Designing a minibinder for an Lrp/AsnC family transcriptional regulator from Vannielia litorea

Target sequence: MSDSPKKAYPFDQVDRQILRALQRDASLSQRGLADAVGLSQSACWRRLTAMREAGVIAGQTIRLDPAAVGLGLTVFMMIRTRHHSAAWLALFRRTIGNIPNVIDFYRIAGDYDYMFKVVAEDMNDFDRVYRQIIDKVELDAVTSYITMEAIADHRDLPI

Starting binder: SEYKKLGAGLFNALEVVEQMMGVGDTPELRYFRREIKKYMRKYKRGEVTEKDKVEIEKLLKKALDYVFDMIKEFQAQ

Computed backbone of the complex, before any changes:
């Protein structure tokens, strides 16, 4: 739990070098990382430990190629909700959060209230997800945008 | 409900077909758009029969398969 949620971590240039290296290759050993940034292993480890304890490093996972795993279709859905009670919105968020094809879920400003990134095997699989959403929740408007090409996706953060 | 899901399918397919007409307007897309609109009118009037439901799902599958083929062809360029 952070006790200073509004203030960014005070990175120096060495911290940034460490994070850049890890964003490129998180499988680096402690020695490999230290060598890549020009530090002793102990100095690198202390900096890394501090950043982990501060919550800067959110976790470690693997990245999958969506096409290689048969999920080569991405569709962005824009949603406007009809209901605005706290109870309804909580149910809506849980319902959408339980659909595994929705991999990103944002509340947004403007004419729409939410945006989803949906991954699917093909258009029929997307249609199944679409109908599931419409069946489970009462929505004012839904607009979907088919992606024709993922030009750049999940790029490193520019620290 | 199953009827509500059918309506959702019609609306989704129409939107998808119309978006793809912006990518490439083909006689097949124009055919699908016309047929989907016909069934959407029946749906809005509550006049969809059990036979219509079968024909609608066949139509939607063909339209969605065609759109996905267009997307794959675009990606292969």
């Amino acid at each position: 739990m952070s006790d200073s949620p509004k203030k960014a971590y005070p990175f120096d240039q060495v911290d940034r070098q460490i994070l850049r290296a890890l964003q490129r290759d998180a499988s680096l050993s402690q020695r490999g990382l230290a060598d890549a940034v020009g530090l002793s292993q102990s100095a690198c480890w202390r900096r890394l430990t501090a950043m982990r304890e501060a919550g800067v490093i959110a976790g470690q996972t693997i990245r999958l190629d969506p096409a290689a795993v048969g999920l080569g279709l991405t569709v962005f859905m824009m949603i406007r909700t009809r209901h605005h009670s706290a109870a309804w919105l909580a149910l809506f968020r849980r319902t959408i959060g339980n659909i595994p094809n929705v991999i990103d879920f944002y509340r947004i400003a403007g004419d729409y209230d939410y945006m989803f990134k949906v991954v699917a095997e093909d258009m029929n699989d997307f249609d199944r997800v679409y109908r599931q959403i419409i069946d489970k929740v009462e929505l004012d408007a839904v607009t979907s945008y088919i992606t024709m090409e993922a030009i750049a996706d999940h790029r490193d953060l520019p620290i | 409900s199953e009827y509500k899901k059918l309506g959702a399918g019609l609306f989704n397919a129409l939107e998808v077909v119309e978006q793809m007409m912006g990518v490439g307007d083909t006689p097949e897309l124009r055919y699908f758009r016309r047929e989907i609109k016909k069934y959407m009118r029946k749906y809005k009037r509550g006049e969809v029969t059990e036979k219509d439901k079968v024909e609608i799902e066949k139509l939607l599958k063909k339209a969605l398969d065609y759109v996905f083929d267009m997307i794959k062809e675009f990606q292969a360029q």

All structures and binding effects here are computational predictions rather than experimental measurements.

1. What does D65T do in the binder's third helix? The substitution is computed to be neutral, so the starting design stays. Threonine makes a hydrogen bond to target N124 just as aspartate does, suggesting that this contact needs no negative charge.

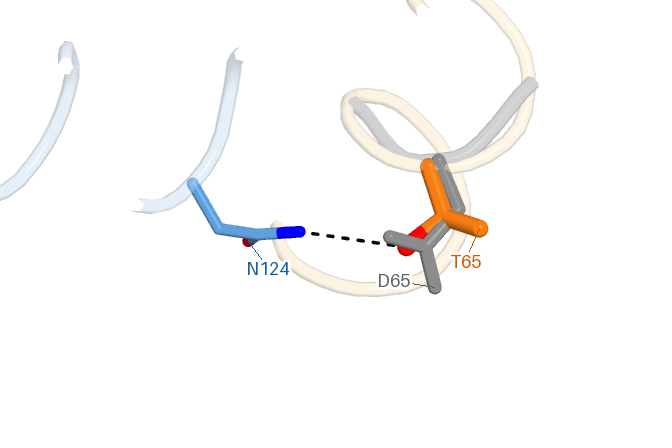
D65T beside target N124, with the old side chain in gray, the new one in orange and target residues in blue. Throughout, dashed lines are the polar contacts of just the one model drawn; the description keeps to bonds found in a majority of the models.

2. How does E15L fare in the first helix? It is computed to be unfavorable and is dropped. Glutamate rests against target strand residues T143 and S144 and hydrogen-bonds to the S144 backbone. Leucine keeps the packing but cannot make that bond, which probably explains the loss.

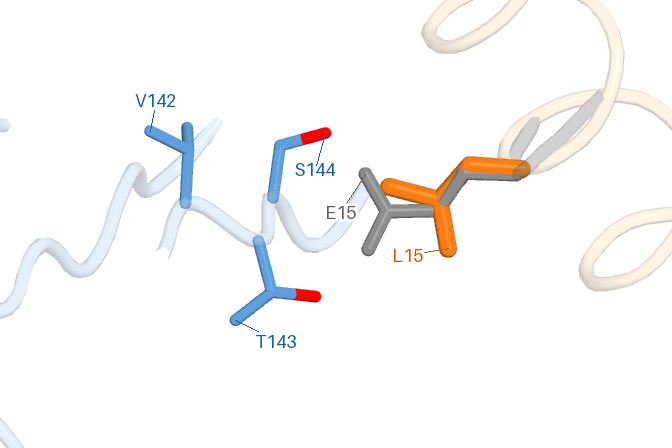
E15L with target V142, T143 and S144.

3. What happens when Q19M, L60I, F68I and Q75R come together? This variant is computed to be strongly unfavorable. M19 trades glutamine's hydrogen bonds to the backbone of target S144 and I146 for packing on S144 and Y145. I60 remains peripheral, I68 keeps phenylalanine's partners, and R75 bonds to the backbone of target G72 instead of M148. Binder E15, M20 and I71 also lose packing, and no single substitution can be blamed.

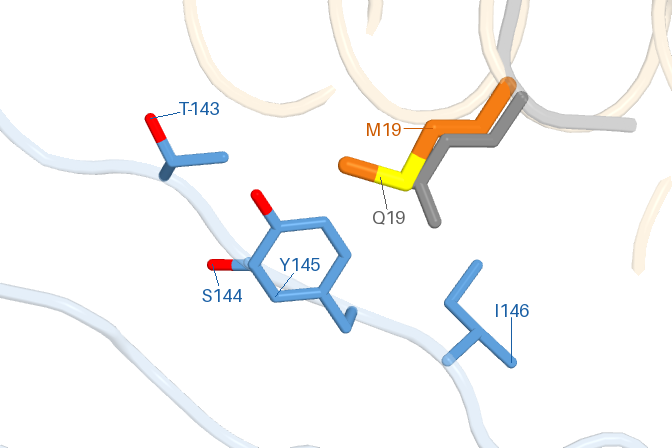
Q19M with target T143, S144, Y145 and I146.

4. What about E15I with L64S? The pair is computed to be very unfavorable, and the binder has no reliable placement on the target. Isoleucine cannot supply glutamate's hydrogen bond, while serine is probably too small to cover target M123, N124 and D127 as leucine does. Either could contribute.

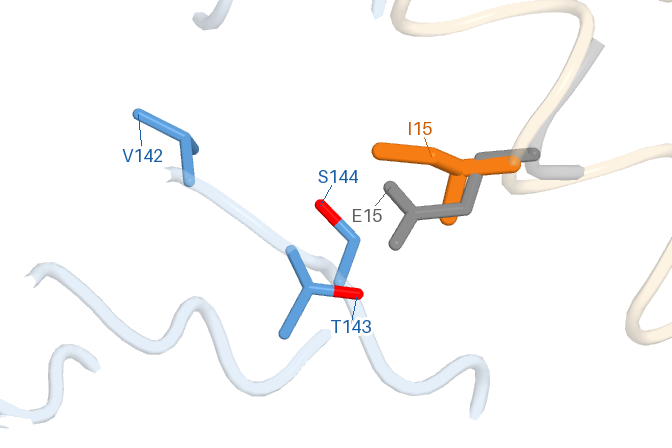
E15I with target V142, T143 and S144.

5. How do M20F and L64H perform together? They are computed to be favorable, and this variant becomes the best design so far. F20 takes over methionine's packing on target I146 and M148. H64 keeps leucine's partners and adds a hydrogen bond to target N124, plausibly suiting this partly polar patch. Binder F68 gains target L73, though N12 loses its bond to target D127, and E15 and V23 lose some packing. The credit belongs to the pair.

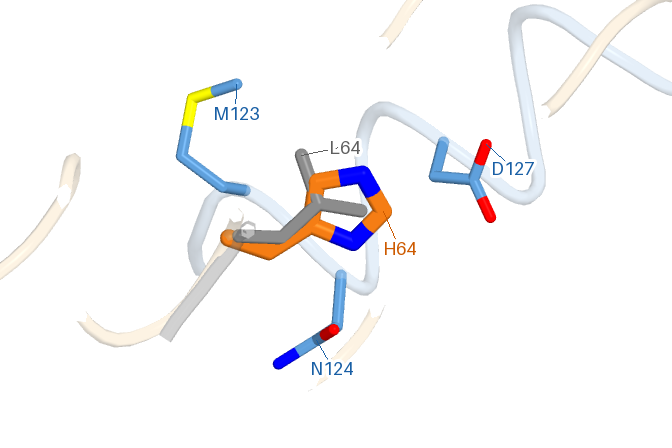
L64H with target M123, N124 and D127.

6. Does combining K5V and E15M change the picture? The result is computed to be unfavorable, so neither is kept. V5 meets target R131 and D135 as lysine does, although binder K4 and A8 each lose a contact. M15 lies against target T143 and S144 without the backbone hydrogen bond, echoing the leucine result.

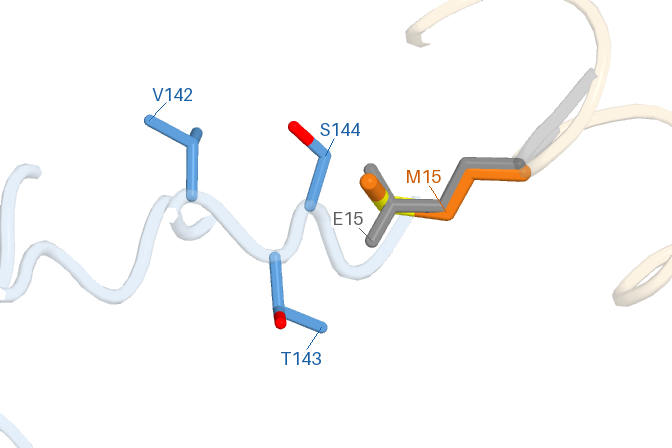
E15M with target V142, T143 and S144.

7. What comes of A8S, F20H, E57G and I71V? Together they are computed to be highly unfavorable, leaving the binding arrangement uncertain. Two substitutions put polar groups against hydrophobic target residues, at position 8 near I134 and position 20 near I146. Glycine removes the salt bridge from binder E57 to target R131, and valine shortens a side chain touching target M148. Their separate effects are unknown.

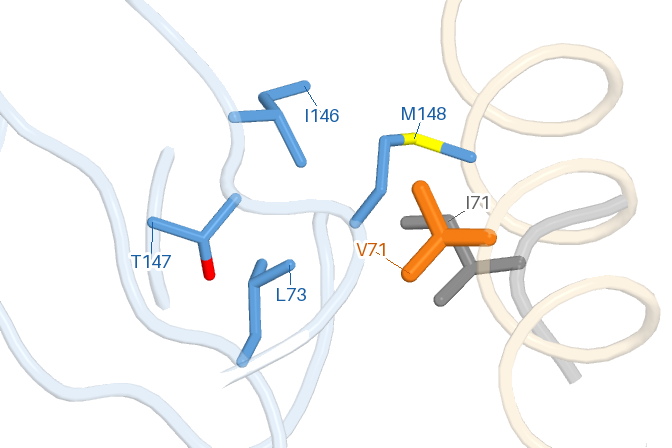
I71V with target L73, I146, T147 and M148.

8. Where do A8D and M70W lead? Their combined effect is computed to be strongly unfavorable, with no dependable model of the complex. Binder A8 nestles against target Y130, R131 and I134, where a larger, charged group may be hard to bury. M70 only grazes target M148, but tryptophan's bulk could also matter.

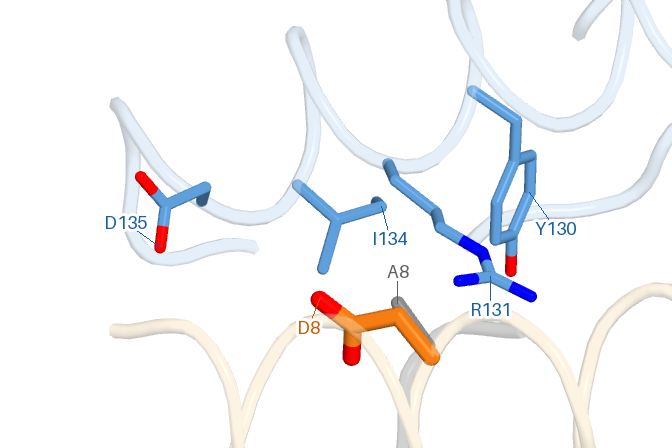
A8D with target Y130, R131, I134 and D135.

9. What is the effect of N12L? This substitution is computed to be favorable and joins the best design so far. Asparagine packs only against target Y130, whereas leucine reaches F126, D127 and Y130. A hydrophobic side chain likely suits these aromatic neighbors better. Binder E15 regains packing on target S144, and the improvement comes despite H64 losing its contacts with target N124.

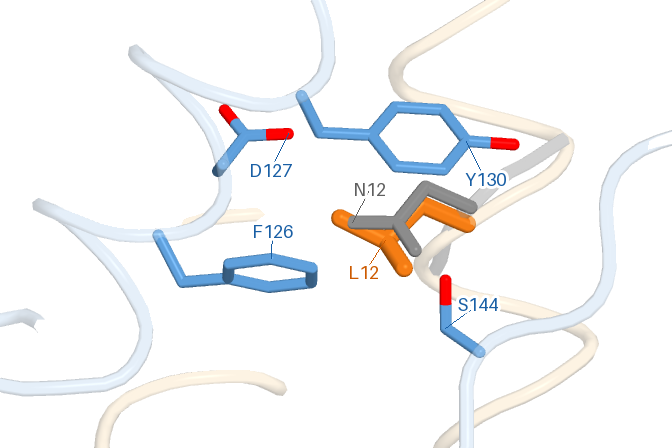
N12L with target F126, D127, Y130 and S144.

10. How does the design respond to A8V and E15D? The variant is computed to be sharply unfavorable. V8 keeps alanine's partners, but binder S1 and K4 lose their hydrogen bonds to target D135 and I134, perhaps because valine crowds the helix outward. D15 only brushes target S144 and makes no backbone bond, suggesting that charge cannot replace glutamate's reach.

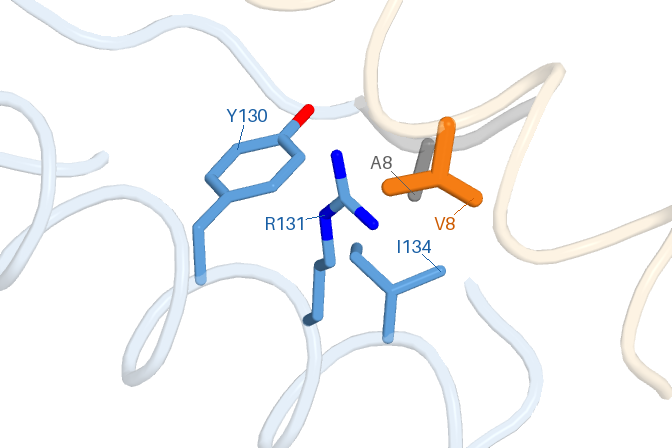
A8V with target Y130, R131 and I134.

11. What do L12F and Q75V bring? This pair is computed to be unfavorable and is set aside. F12 extends leucine's contacts to target M123, S144 and I146, while V75 loses glutamine's hydrogen bond to the target M148 backbone. The missing bond may outweigh the added packing, or the ring may fit poorly.

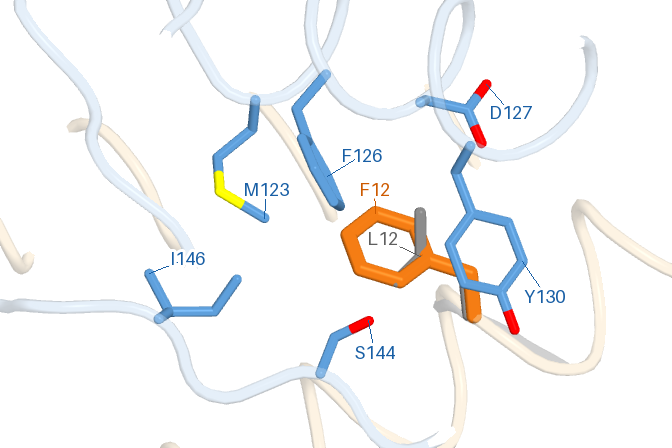
L12F with target M123, F126, D127, Y130, S144 and I146.

12. What follows from Q19N and F20M? They are computed to be roughly neutral and are not adopted. The shorter N19 loses the bonds to target S144 and I146, and M20 keeps target M148 but not I146. New packing by binder V23, F68 and I71 may compensate. The Q19 bonds therefore seem dispensable in this setting.

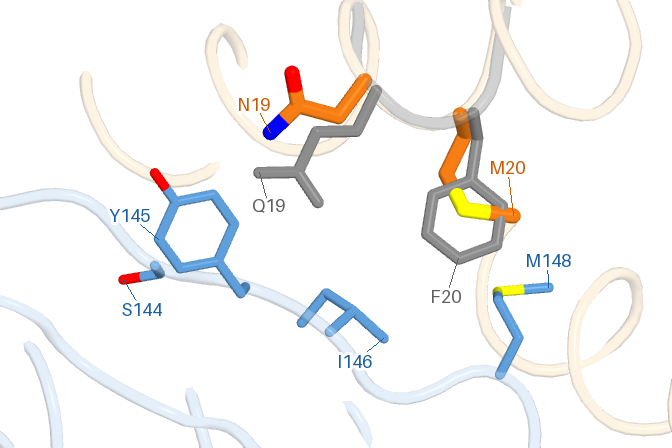
F20M and Q19N with target S144, Y145, I146 and M148.

13. How do L6R, F11W, E15Q and Q75F work as a set? The outcome is computed to be very unfavorable, and the binder's position cannot be trusted. Binder L6 and F11 sit at the fringe of the interface, while E15 and Q75 bond to the target backbone. Phenylalanine cannot make such a bond, although glutamine could in principle. The contacts do not reveal the cause.

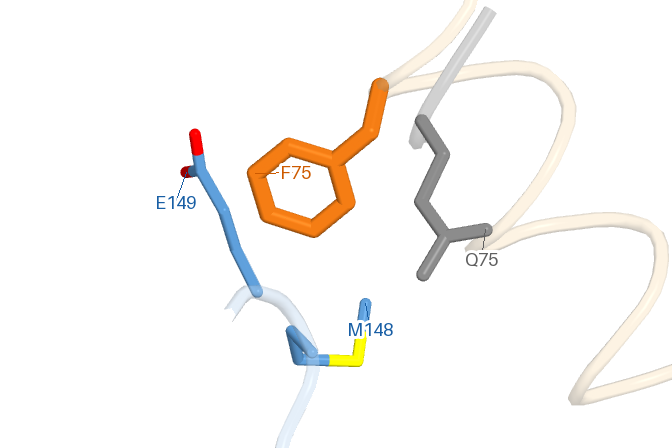
Q75F near target M148 and E149, with the variant overlaid on the earlier design's pose.

14. What is the effect of K5L, V16A, K38R and Q75R? The combination is computed to be favorable, making it the best design so far. L5 keeps lysine's packing on target R131 and D135 while removing a positive charge near the arginine. A16 largely withdraws from target M123 and I146, and position 38, in the second helix, still makes no lasting target contact. R75 bonds to the backbone of both target G72 and M148, where glutamine reaches only M148. Binder V23 and F68 gain contacts, while S1 and A8 each lose one. The extra bond may help, but Q75R also appears in unfavorable variant 3 and is never tested alone.

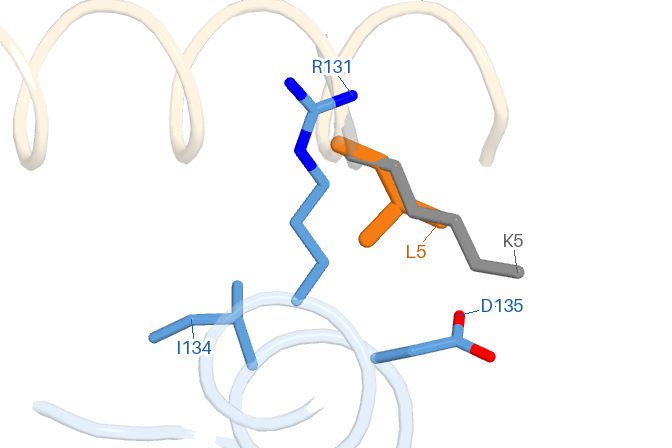
K5L with target R131, I134 and D135.

15. What does I71T do by itself? It is computed to be unfavorable, so isoleucine stays. Binder I71 packs against target M148, whereas the smaller, more polar threonine only skims T147 and M148. Reduced hydrophobic contact is the likely cost.

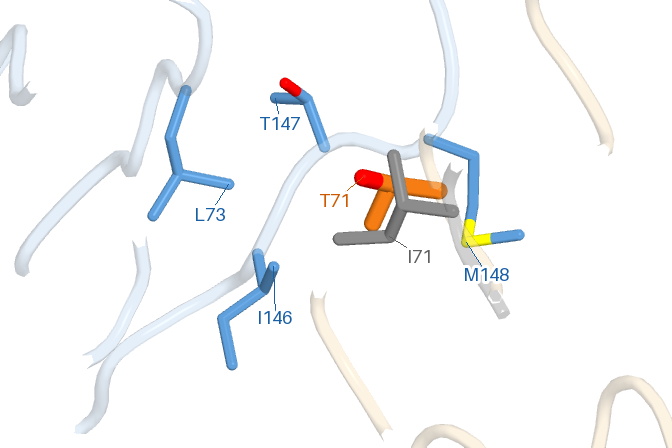
I71T with target L73, I146, T147 and M148.

16. How does F74D fare? The change is computed to be about neutral and is not carried forward. Aspartate keeps phenylalanine's contact with target M148 and loses the one with E149, suggesting that the ring contributes little here.

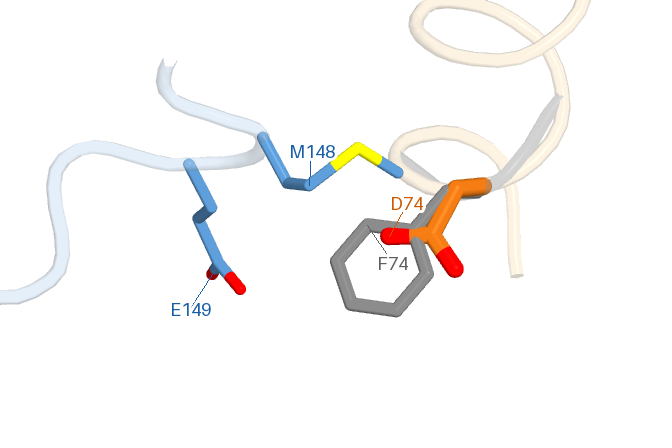
F74D with target M148 and E149.

The best design overall is variant 14, which carries K5L, N12L, V16A, M20F, K38R, L64H and Q75R. It is computed to be far more favorable than the start, with a confidently predicted interface.

Final binder: SEYKLLGAGLFLALEAVEQFMGVGDTPELRYFRREIKRYMRKYKRGEVTEKDKVEIEKLLKKAHDYVFDMIKEFRAQ

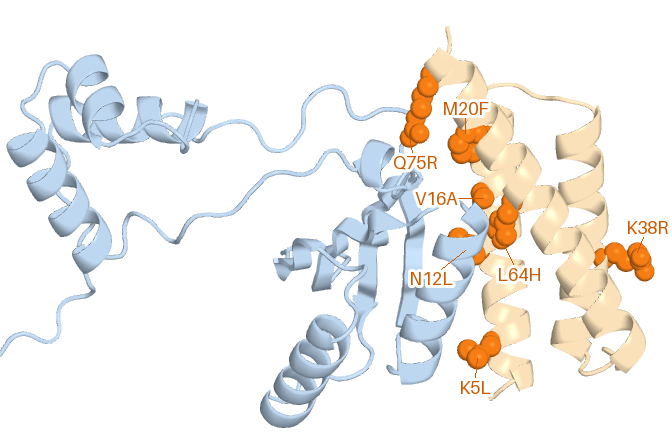
The final complex, with the target in pale blue, the binder in pale orange and side chains that differ from the start as orange spheres.

For this target, the predictions favor hydrophobic packing combined with hydrogen bonds to its backbone. The clearest evidence, from single substitutions, supports binder L12 against target F126 and Y130, I71 against target M148, and E15 reaching the target S144 backbone. Every variant that replaces E15 fares worse, though most carry other changes.

Combined substitutions more tentatively favor a small alanine at binder position 8, a hydrophobic residue at 20, histidine at 64 beside target M123 and D127, and a long hydrogen-bond donor at 75. The design also retains binder E57's salt bridge to target R131 and Q19's backbone bonds, neither tested alone. Binder position 65 accepts threonine, and 74 accepts aspartate. The predictions argue against a hydrophobic or shortened side chain at 15, a small polar one at 71 and, less certainly, anything larger than alanine at 8.